Designing a nanobody against a Massilia DUF6985 protein

The target is a DUF6985 domain-containing protein from Massilia, or possibly one domain of it: MNVPNMFGLFKSRPCHHPDLGTLTRSRGMWRGALRLASHPVPVAVSGTRQGPDAAALAAACAAPGLLPGWMPIVARALFDHYAPGLDAYRRGEFDTADDPFPLISKPAEVWKHVKLVFLAASPVDGQMMTELGYETAWDIEHTLCARFVGNDFIELNGSVLPP

The starting binder is a nanobody (VHH): QVQLVESGGGLVQAGGSLRLSCAASGYTYGIEYYGWFRQAPGKEREGVAAMDVFEDETLYADSVKGRFTISRDKGKNTVYLQMDSLKPEDTATYYCAASHGDDDDDRDVHWGQGTQVTVSS

Predicted starting complex, target first:
Amino acid sequence: MNVPNMFGLFKSRPCHHPDLGTLTRSRGMWRGALRLASHPVPVAVSGTRQGPDAAALAAACAAPGLLPGWMPIVARALFDHYAPGLDAYRRGEFDTADDPFPLISKPAEVWKHVKLVFLAASPVDGQMMTELGYETAWDIEHTLCARFVGNDFIELNGSVLPP
Amino acid sequence: QVQLVESGGGLVQAGGSLRLSCAASGYTYGIEYYGWFRQAPGKEREGVAAMDVFEDETLYADSVKGRFTISRDKGKNTVYLQMDSLKPEDTATYYCAASHGDDDDDRDVHWGQGTQVTVSS
């Protein structure tokens, strides 16, 4: 048995979802895409080898409708994460020649300086957690994940690895 | 870039045991599959044992079921092959392999350099 045949024996059949497209199973998650903010965003949802969890699909598919209400909350959280860096920049503690530090004066301005790079839905401690992963211009070393349970904001987390 | 280094091969009498180790280093985040493969002179490389570390599943070639066990120490980033009840037909170079699982062909598979196992009568 050659390498592709043996590892291939673990593979699950893809499935199709009307909103997420073709879902493929990889690294314990079902992976598709969803249009958010006028561009496709990779989506990862929990499930078993037999298919994605219905609750995870529901959470992922609800995100486009909930996002407008989430955006002010996430903007505040992102701005609060940003603000200590502005203080350090003003004291001259950064070398800005290669990495210009963005100047942001209020939460709503963060959106010009971030990119939504994934959506994930999976259970955490028995509750369905929705994560929105953001890359930011002020912290190029981390992806910042805004976490929600249902419509409730839980935290902005910089220690979560992309799914 | 993933590096795999096998160790633990050697000469052993039929009926004996060996434990192979594969130390993984480099970009190991997201590796889904680890496997052991072997190749005897004049033969094609064949799969021996494999695991899916995200699904906690293992597979074995029929010729080694019940005799060989694949396992992993996540803390040490090391994969093992415990080989018991060895037979002369198990003589081969054993290779560790790892894959992120994104591609069905050989280009996404990382290989070690191999370790020799020789089983004598």
């Amino acid at each position: 048995m050659n390498v592709p045949n043996m590892f291939g024996l673990f593979k699950s059949r893809p499935c199709h979802h009307p909103d997420l497209g073709t879902l493929t199973r990889s690294r314990g998650m079902w992976r598709g895409a969803l249009r958010l903010a006028s561009h496709p965003v990779p989506v990862a949802v929990s499930g078993t080898r037999q298919g994605p969890d219905a609750a995870a699909l529901a959470a992922a598919c609800a995100a486009p409708g909930l996002l407008p209400g989430w955006m002010p909350i996430v903007a505040r959280a992102l701005f609060d994460h940003y603000a200590p860096g502005l203080d350090a920049y003003r004291r001259g503690e950064f070398d800005t020649a290669d990495d210009p530090f963005p100047l942001i004066s209020k939460p709503a301005e963060v959106w010009k300086h971030v990119k939504l790079v994934f959506l994930a839905a999976s259970p955490v401690d028995g509750q369905m957690m929705t994560e929105l992963g953001y890359e930011t211009a002020w912290d190029i070393e981390h992806t910042l994940c805004a976490r929600f349970v249902g419509n409730d904001f839980i935290e902005l987390n910089g220690s979560v690895l992309p799914p | 870039q993933v590096q795999l280094v096998e160790s633990g091969g050697g000469l052993v009498q039929a009926g004996g045991s060996l434990r192979l180790s594969c130390a993984a280093s480099g970009y190991t985040y997201g590796i889904e599959y680890y496997g052991w493969f072997r190749q005897a002179p004049g033969k094609e490389r064949e799969g021996v044992a494999a695991m899916d570390v995200f699904e906690d599943e293992t597979l074995y070639a029929d010729s080694v079921k019940g005799r060989f066990t694949i396992s992993r120490d996540k803390g040490k980033n090391t994969v093992y092959l415990q080989m018991d009840s060895l037979k002369p037909e198990d003589t081969a170079t054993y290779y560790c392999a790892a894959s992120h699982g994104d591609d069905d062909d050989d280009r996404d598979v990382h290989w070690g350099q191999g370790t020799q196992v020789t089983v004598s009568s």

The site combines a greasy helix, carrying target M6, F7, L9 and F10, with positive charges from target K11, R25, R27 and R49. Target L161 and P162 lie at the chain's end. Residues are numbered sequentially along each chain, without an antibody scheme, and changes are always in the binder. All structures are computed, and each outcome is a model's judgment of the interface, not a measurement.

What does Y33I/G101S/D104Y, spanning CDR1 and CDR3, do to the starting design?

Prediction: The modelled interaction gets much weaker. Y33 originally rests against target F7 and F10, the G101 backbone hydrogen-bonds to target K11, and D104 only grazes that lysine. The mutant has no reliable placement, so its contacts are unknown and no single change can be blamed.

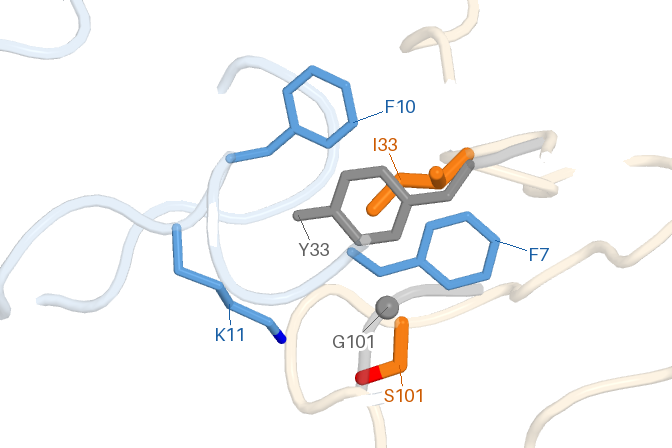
Y33I and G101S near target F7, F10 and K11, with old side chains gray, new ones orange and target residues blue. These views use one predicted model apiece and draw its polar contacts as dashes; the description keeps to bonds found in a majority of the models.

How does Y33W fare alone?

Prediction: It underperforms badly in silico, and the model cannot settle on a binding arrangement. Tryptophan is still aromatic, but its double ring may be too broad for the space tyrosine fills beside target F7 and F10.

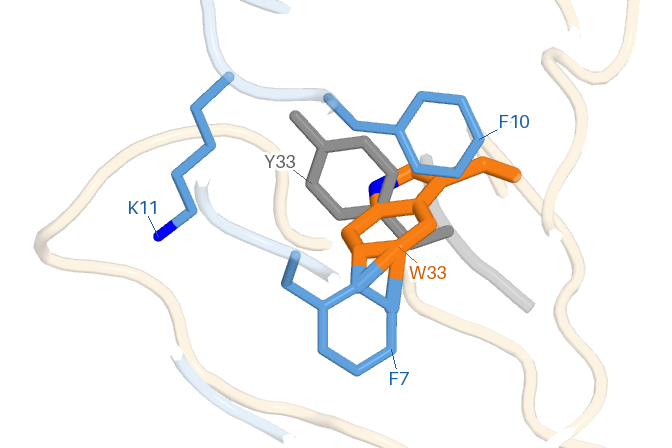
Y33W beside target F7, F10 and K11.

What happens with F54L in CDR2?

Prediction: This is predicted to be very harmful. F54 lies against target R27, whereas the leucine mutant finds no convincing fit. An aromatic face suits arginine's flat, charged tip, so being hydrophobic may not be enough here.

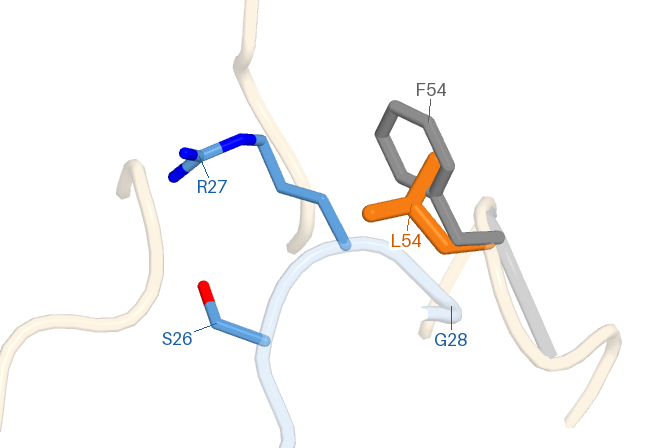
F54L near target S26, R27 and G28.

And E57N, further along CDR2?

Prediction: The mutant falls far behind in silico. E57 touches target F10 and R49 and forms a salt bridge with the arginine. The shorter, neutral asparagine keeps only F10, suggesting that the charge pairing matters.

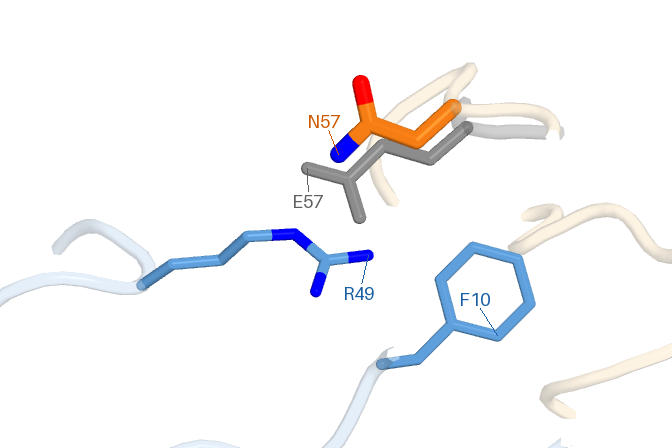
E57N with target F10 and R49.

Where does Y33F/Y34H/E55R leave the design?

Prediction: With a much weaker modelled interaction and no trustworthy placement. Y33 loses its hydroxyl, and Y34, which only brushes target F7, becomes histidine. E55R puts a positive charge where glutamate paired with target R25 and leaned on R49. Repulsion is plausible, but this mutant does not isolate it.

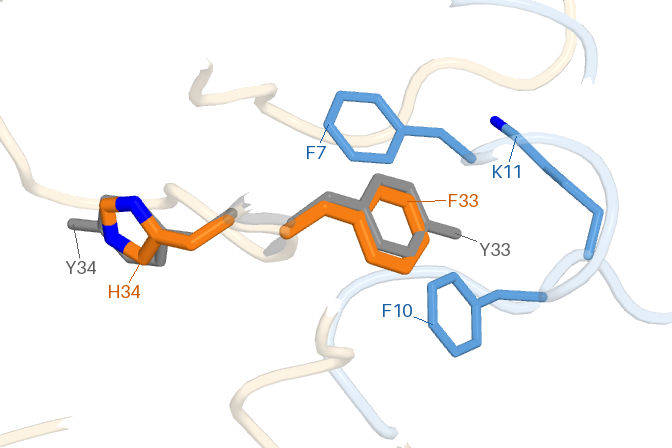
Y33F and Y34H near target F7, F10 and K11.

What is the effect of G101R in CDR3?

Prediction: It is predicted to be harmful. The backbone hydrogen bond to target K11 disappears, the arginine finds no lasting partner, and binder E32 stops packing against target R27. A long, positive side chain probably sits poorly near these basic residues.

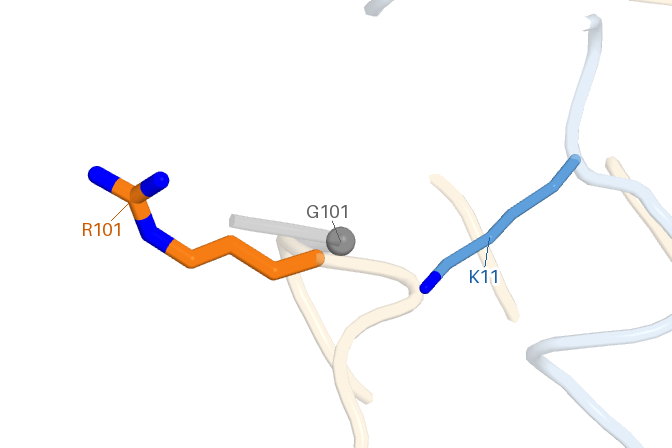
G101R with target K11.

What follows from G30Y in CDR1?

Prediction: The modelled interaction gets stronger. Glycine hardly reaches target R27, but tyrosine lies against it and hydrogen-bonds to the backbone of target P162. Binder E32 also gains contact with target S26. A ring with a polar tip seems well suited to linking these parts of the site. This mutant becomes the current lead, and the following changes build on it.

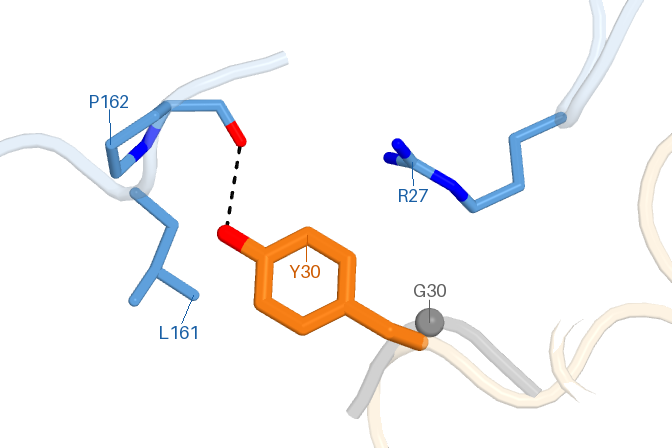
G30Y with target R27, L161 and P162.

How does the current lead respond to D52Y in CDR2?

Prediction: The change is predicted to be severely harmful. D52 sits against target F10 and forms a salt bridge with target R49. Tyrosine removes the charge and adds bulk, either of which could explain why no dependable complex emerges.

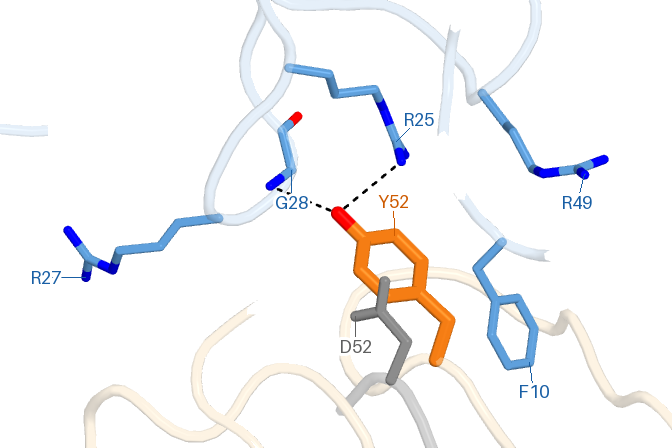
D52Y among target F10, R25, R27, G28 and R49.

What about Y30W/Y34L/G35V, all in CDR1?

Prediction: It underperforms the current lead by a wide margin, with its placement uncertain. Tryptophan lacks the hydroxyl that lets Y30 reach the target P162 backbone. Y34 and G35 only skim target F7, so changing them might instead disturb the nanobody's own packing. These effects cannot be separated.

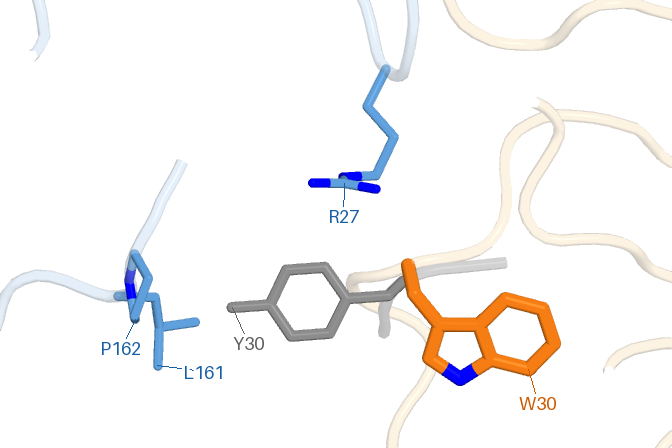
Y30W near target R27, L161 and P162.

How does E32I/G35K/V109D compare?

Prediction: The modelled interaction weakens sharply, and no clear arrangement remains. E32 contacts target S26 and R27 and hydrogen-bonds to the R27 backbone, which an isoleucine side chain cannot do. The other changes put charges at the edge of greasy target F7. Any of these could contribute.

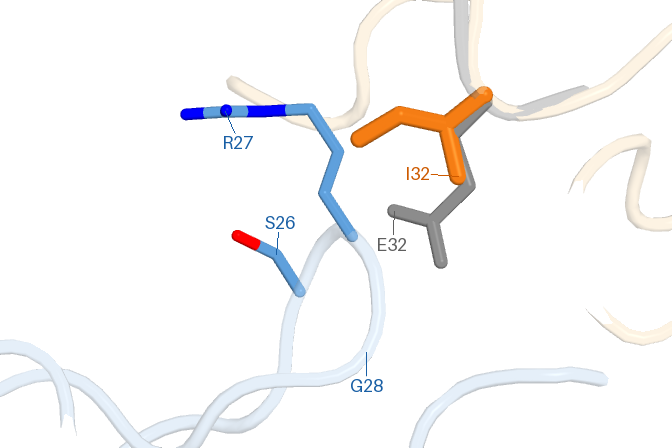
E32I near target S26, R27 and G28.

What comes of Y29I/H100I/D105P, in CDR1 and CDR3?

Prediction: This mutant outperforms the current lead in silico. I29 keeps tyrosine's contact with target L161. H100 only grazed target R27, and I100 has no consistent partner. D105 had none either, but P105 nestles against target F7, G8 and K11.

Nearby, the G101 backbone switches its hydrogen bond from target K11 to S26, and binder D103 now touches and hydrogen-bonds to target T24. Proline's rigid, nonpolar ring may shape CDR3 while covering the helix, though no change is tested alone. All three are carried forward with G30Y as the current lead.

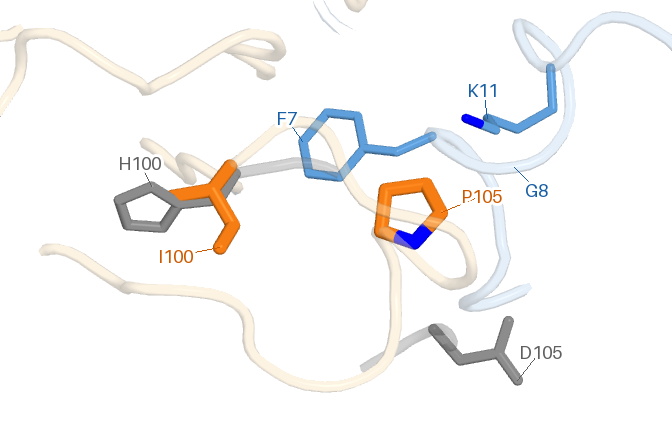
D105P and H100I with target F7, G8 and K11.

What does Y34R/D52W/F54D do to this design?

Prediction: The combination is predicted to be very harmful, and the model cannot place it with confidence. It removes the D52 salt bridge to target R49 and the F54 ring on target R27, while adding a charge near target F7. The result echoes the single changes at 52 and 54 without showing which change dominates.

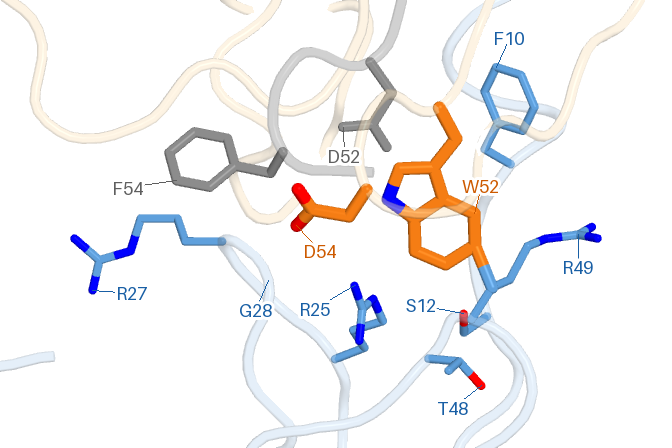
D52W and F54D near target F10, R25, R27 and R49.

How much difference does E55D make in CDR2?

Prediction: The modelled interaction gets far weaker. Aspartate keeps the salt bridge to target R25, still touches target R49 and even forms a salt bridge with it. However, binder E57 loses its own bridge to R49, and binder Y30 loses its hold on target R27 and P162. The shorter acid may shift the interface, so a local gain comes with losses elsewhere.

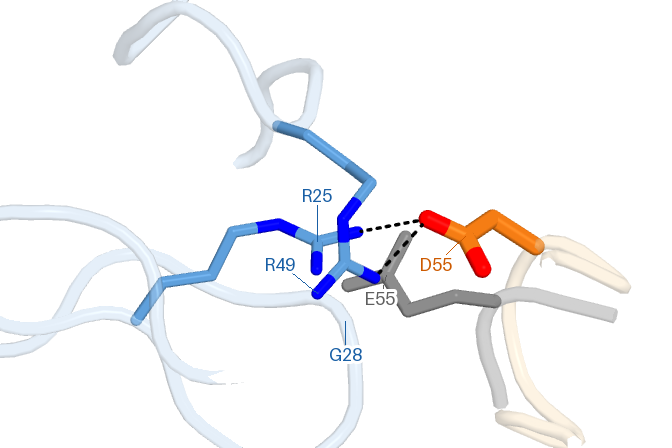
E55D with target R25, G28 and R49.

What happens when CDR2 takes A50Y?

Prediction: It underperforms heavily in silico. Alanine fits against target M6, F7 and F10, while tyrosine keeps only the phenylalanines. Binder L59 also loses target L9, G101 loses its bond to target S26, and D103 no longer packs on target T24. The large ring probably wedges the partners out of their close fit.

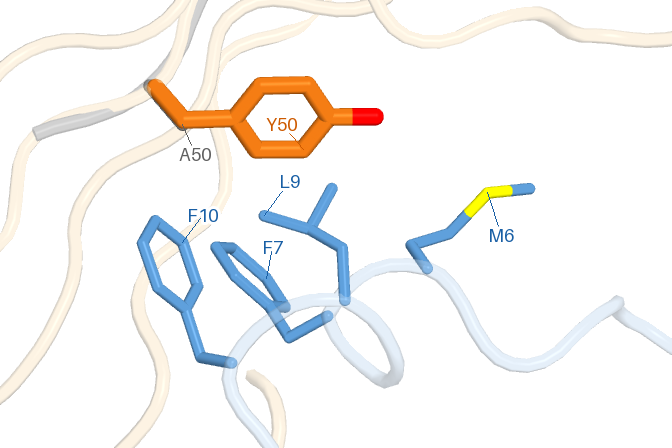
A50Y with target M6, F7, L9 and F10.

How does I29P/E32D/Y33W fare in CDR1?

Prediction: It is predicted to do great harm, leaving no credible placement. Proline constrains the backbone beside target L161, and aspartate shortens the reach toward target S26 and R27. Y33W, over target F7 and F10, was already damaging alone and may be enough to explain the result.

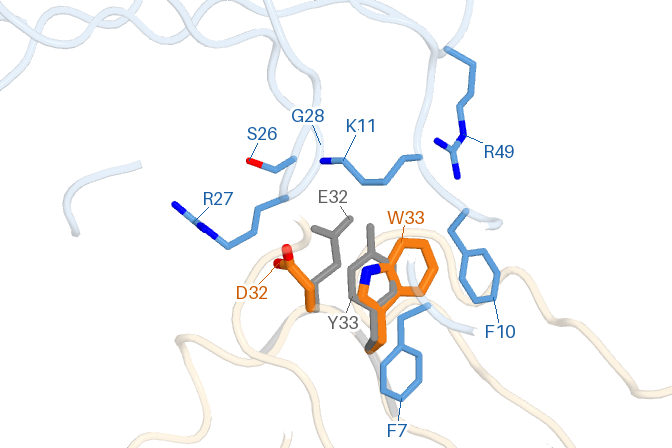
E32D and Y33W near target F7, F10, S26 and R27.

And A97T/S99L/P105L in CDR3?

Prediction: The mutant trails the current lead by a long way in silico. T97 only brushes target F7, which alanine packed against, while L99 keeps serine's contact with it. L105 gives up proline's hold on target F7, G8 and K11. Binder D102 loses its backbone bond to target K11, and D103 lets go of target T24.

New contacts from binder F37 to target N2 and binder V109 to target V3 do not compensate. The pattern fits a role for proline in shaping the loop, but does not prove it.

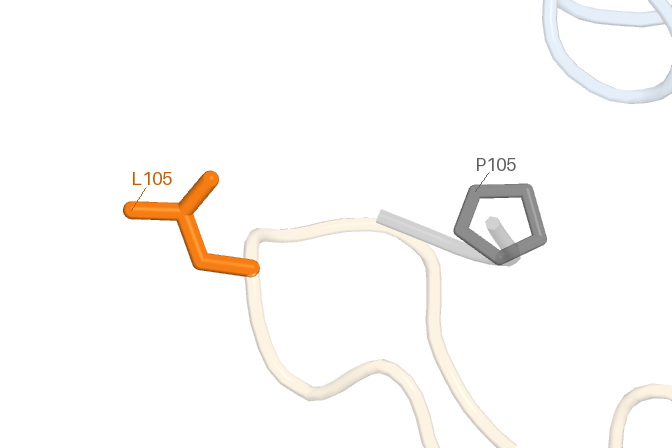
P105L, with no target residue close enough to be drawn.

What is the effect of F54S in CDR2?

Prediction: The modelled interaction gets much weaker, and the binder's position becomes uncertain. Small, polar serine cannot cover target R27 as phenylalanine does. Since leucine also fares poorly, the ring itself seems important.

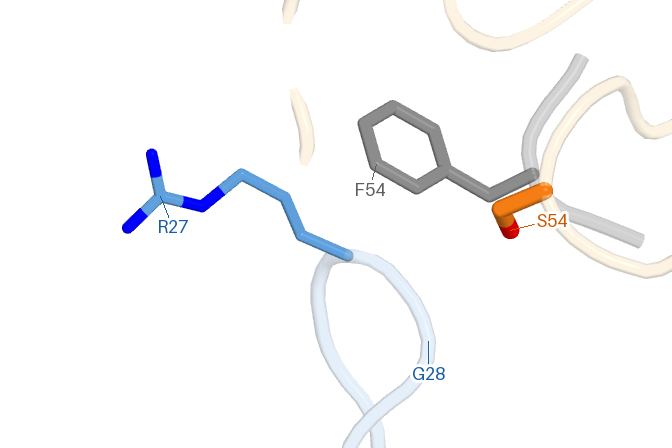
F54S near target R27 and G28.

The best design overall is Y29I/G30Y/H100I/D105P, which has a confidently modelled interface and far outperforms the start in silico: QVQLVESGGGLVQAGGSLRLSCAASGYTIYIEYYGWFRQAPGKEREGVAAMDVFEDETLYADSVKGRFTISRDKGKNTVYLQMDSLKPEDTATYYCAASIGDDDPDRDVHWGQGTQVTVSS

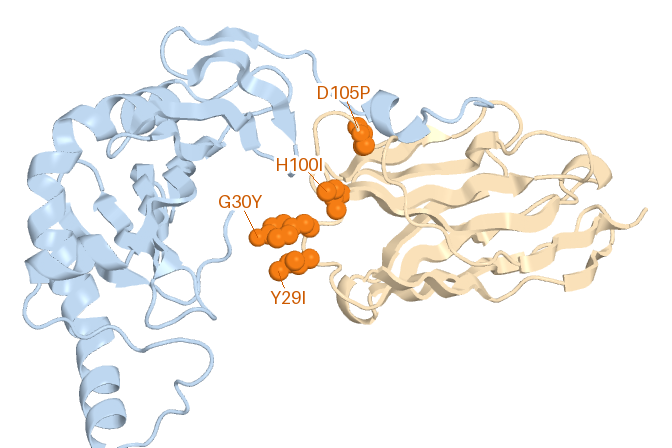
The whole final complex, with the target pale blue, the binder pale orange and side chains that differ from the start as orange spheres.

The predictions favor a close fit over the target's greasy helix. Binder Y33, F37, A50 and L59 cover target M6, F7, L9 and F10 between them, with tyrosine preferred to tryptophan at 33 and a small side chain preferred at 50. In CDR3, A97, S99, P105 and V109 gather around target F7, and D106 hydrogen-bonds to the helix backbone. Glycine at 101 and D103 reach target S26 and T24. Proline at 105 is favored as part of a set with I29 and I100.

Around the target's arginines, the predictions favor rings and well-placed acids. Target R27 takes binder Y30 and F54, with E32 bonding to its backbone, while target R25 and R49 pair with binder D52, E55 and E57. They argue against adding bulk at 33, 50 or 52, removing the ring at 54, shortening the acid at 55, neutralizing 57, or placing arginine at 101.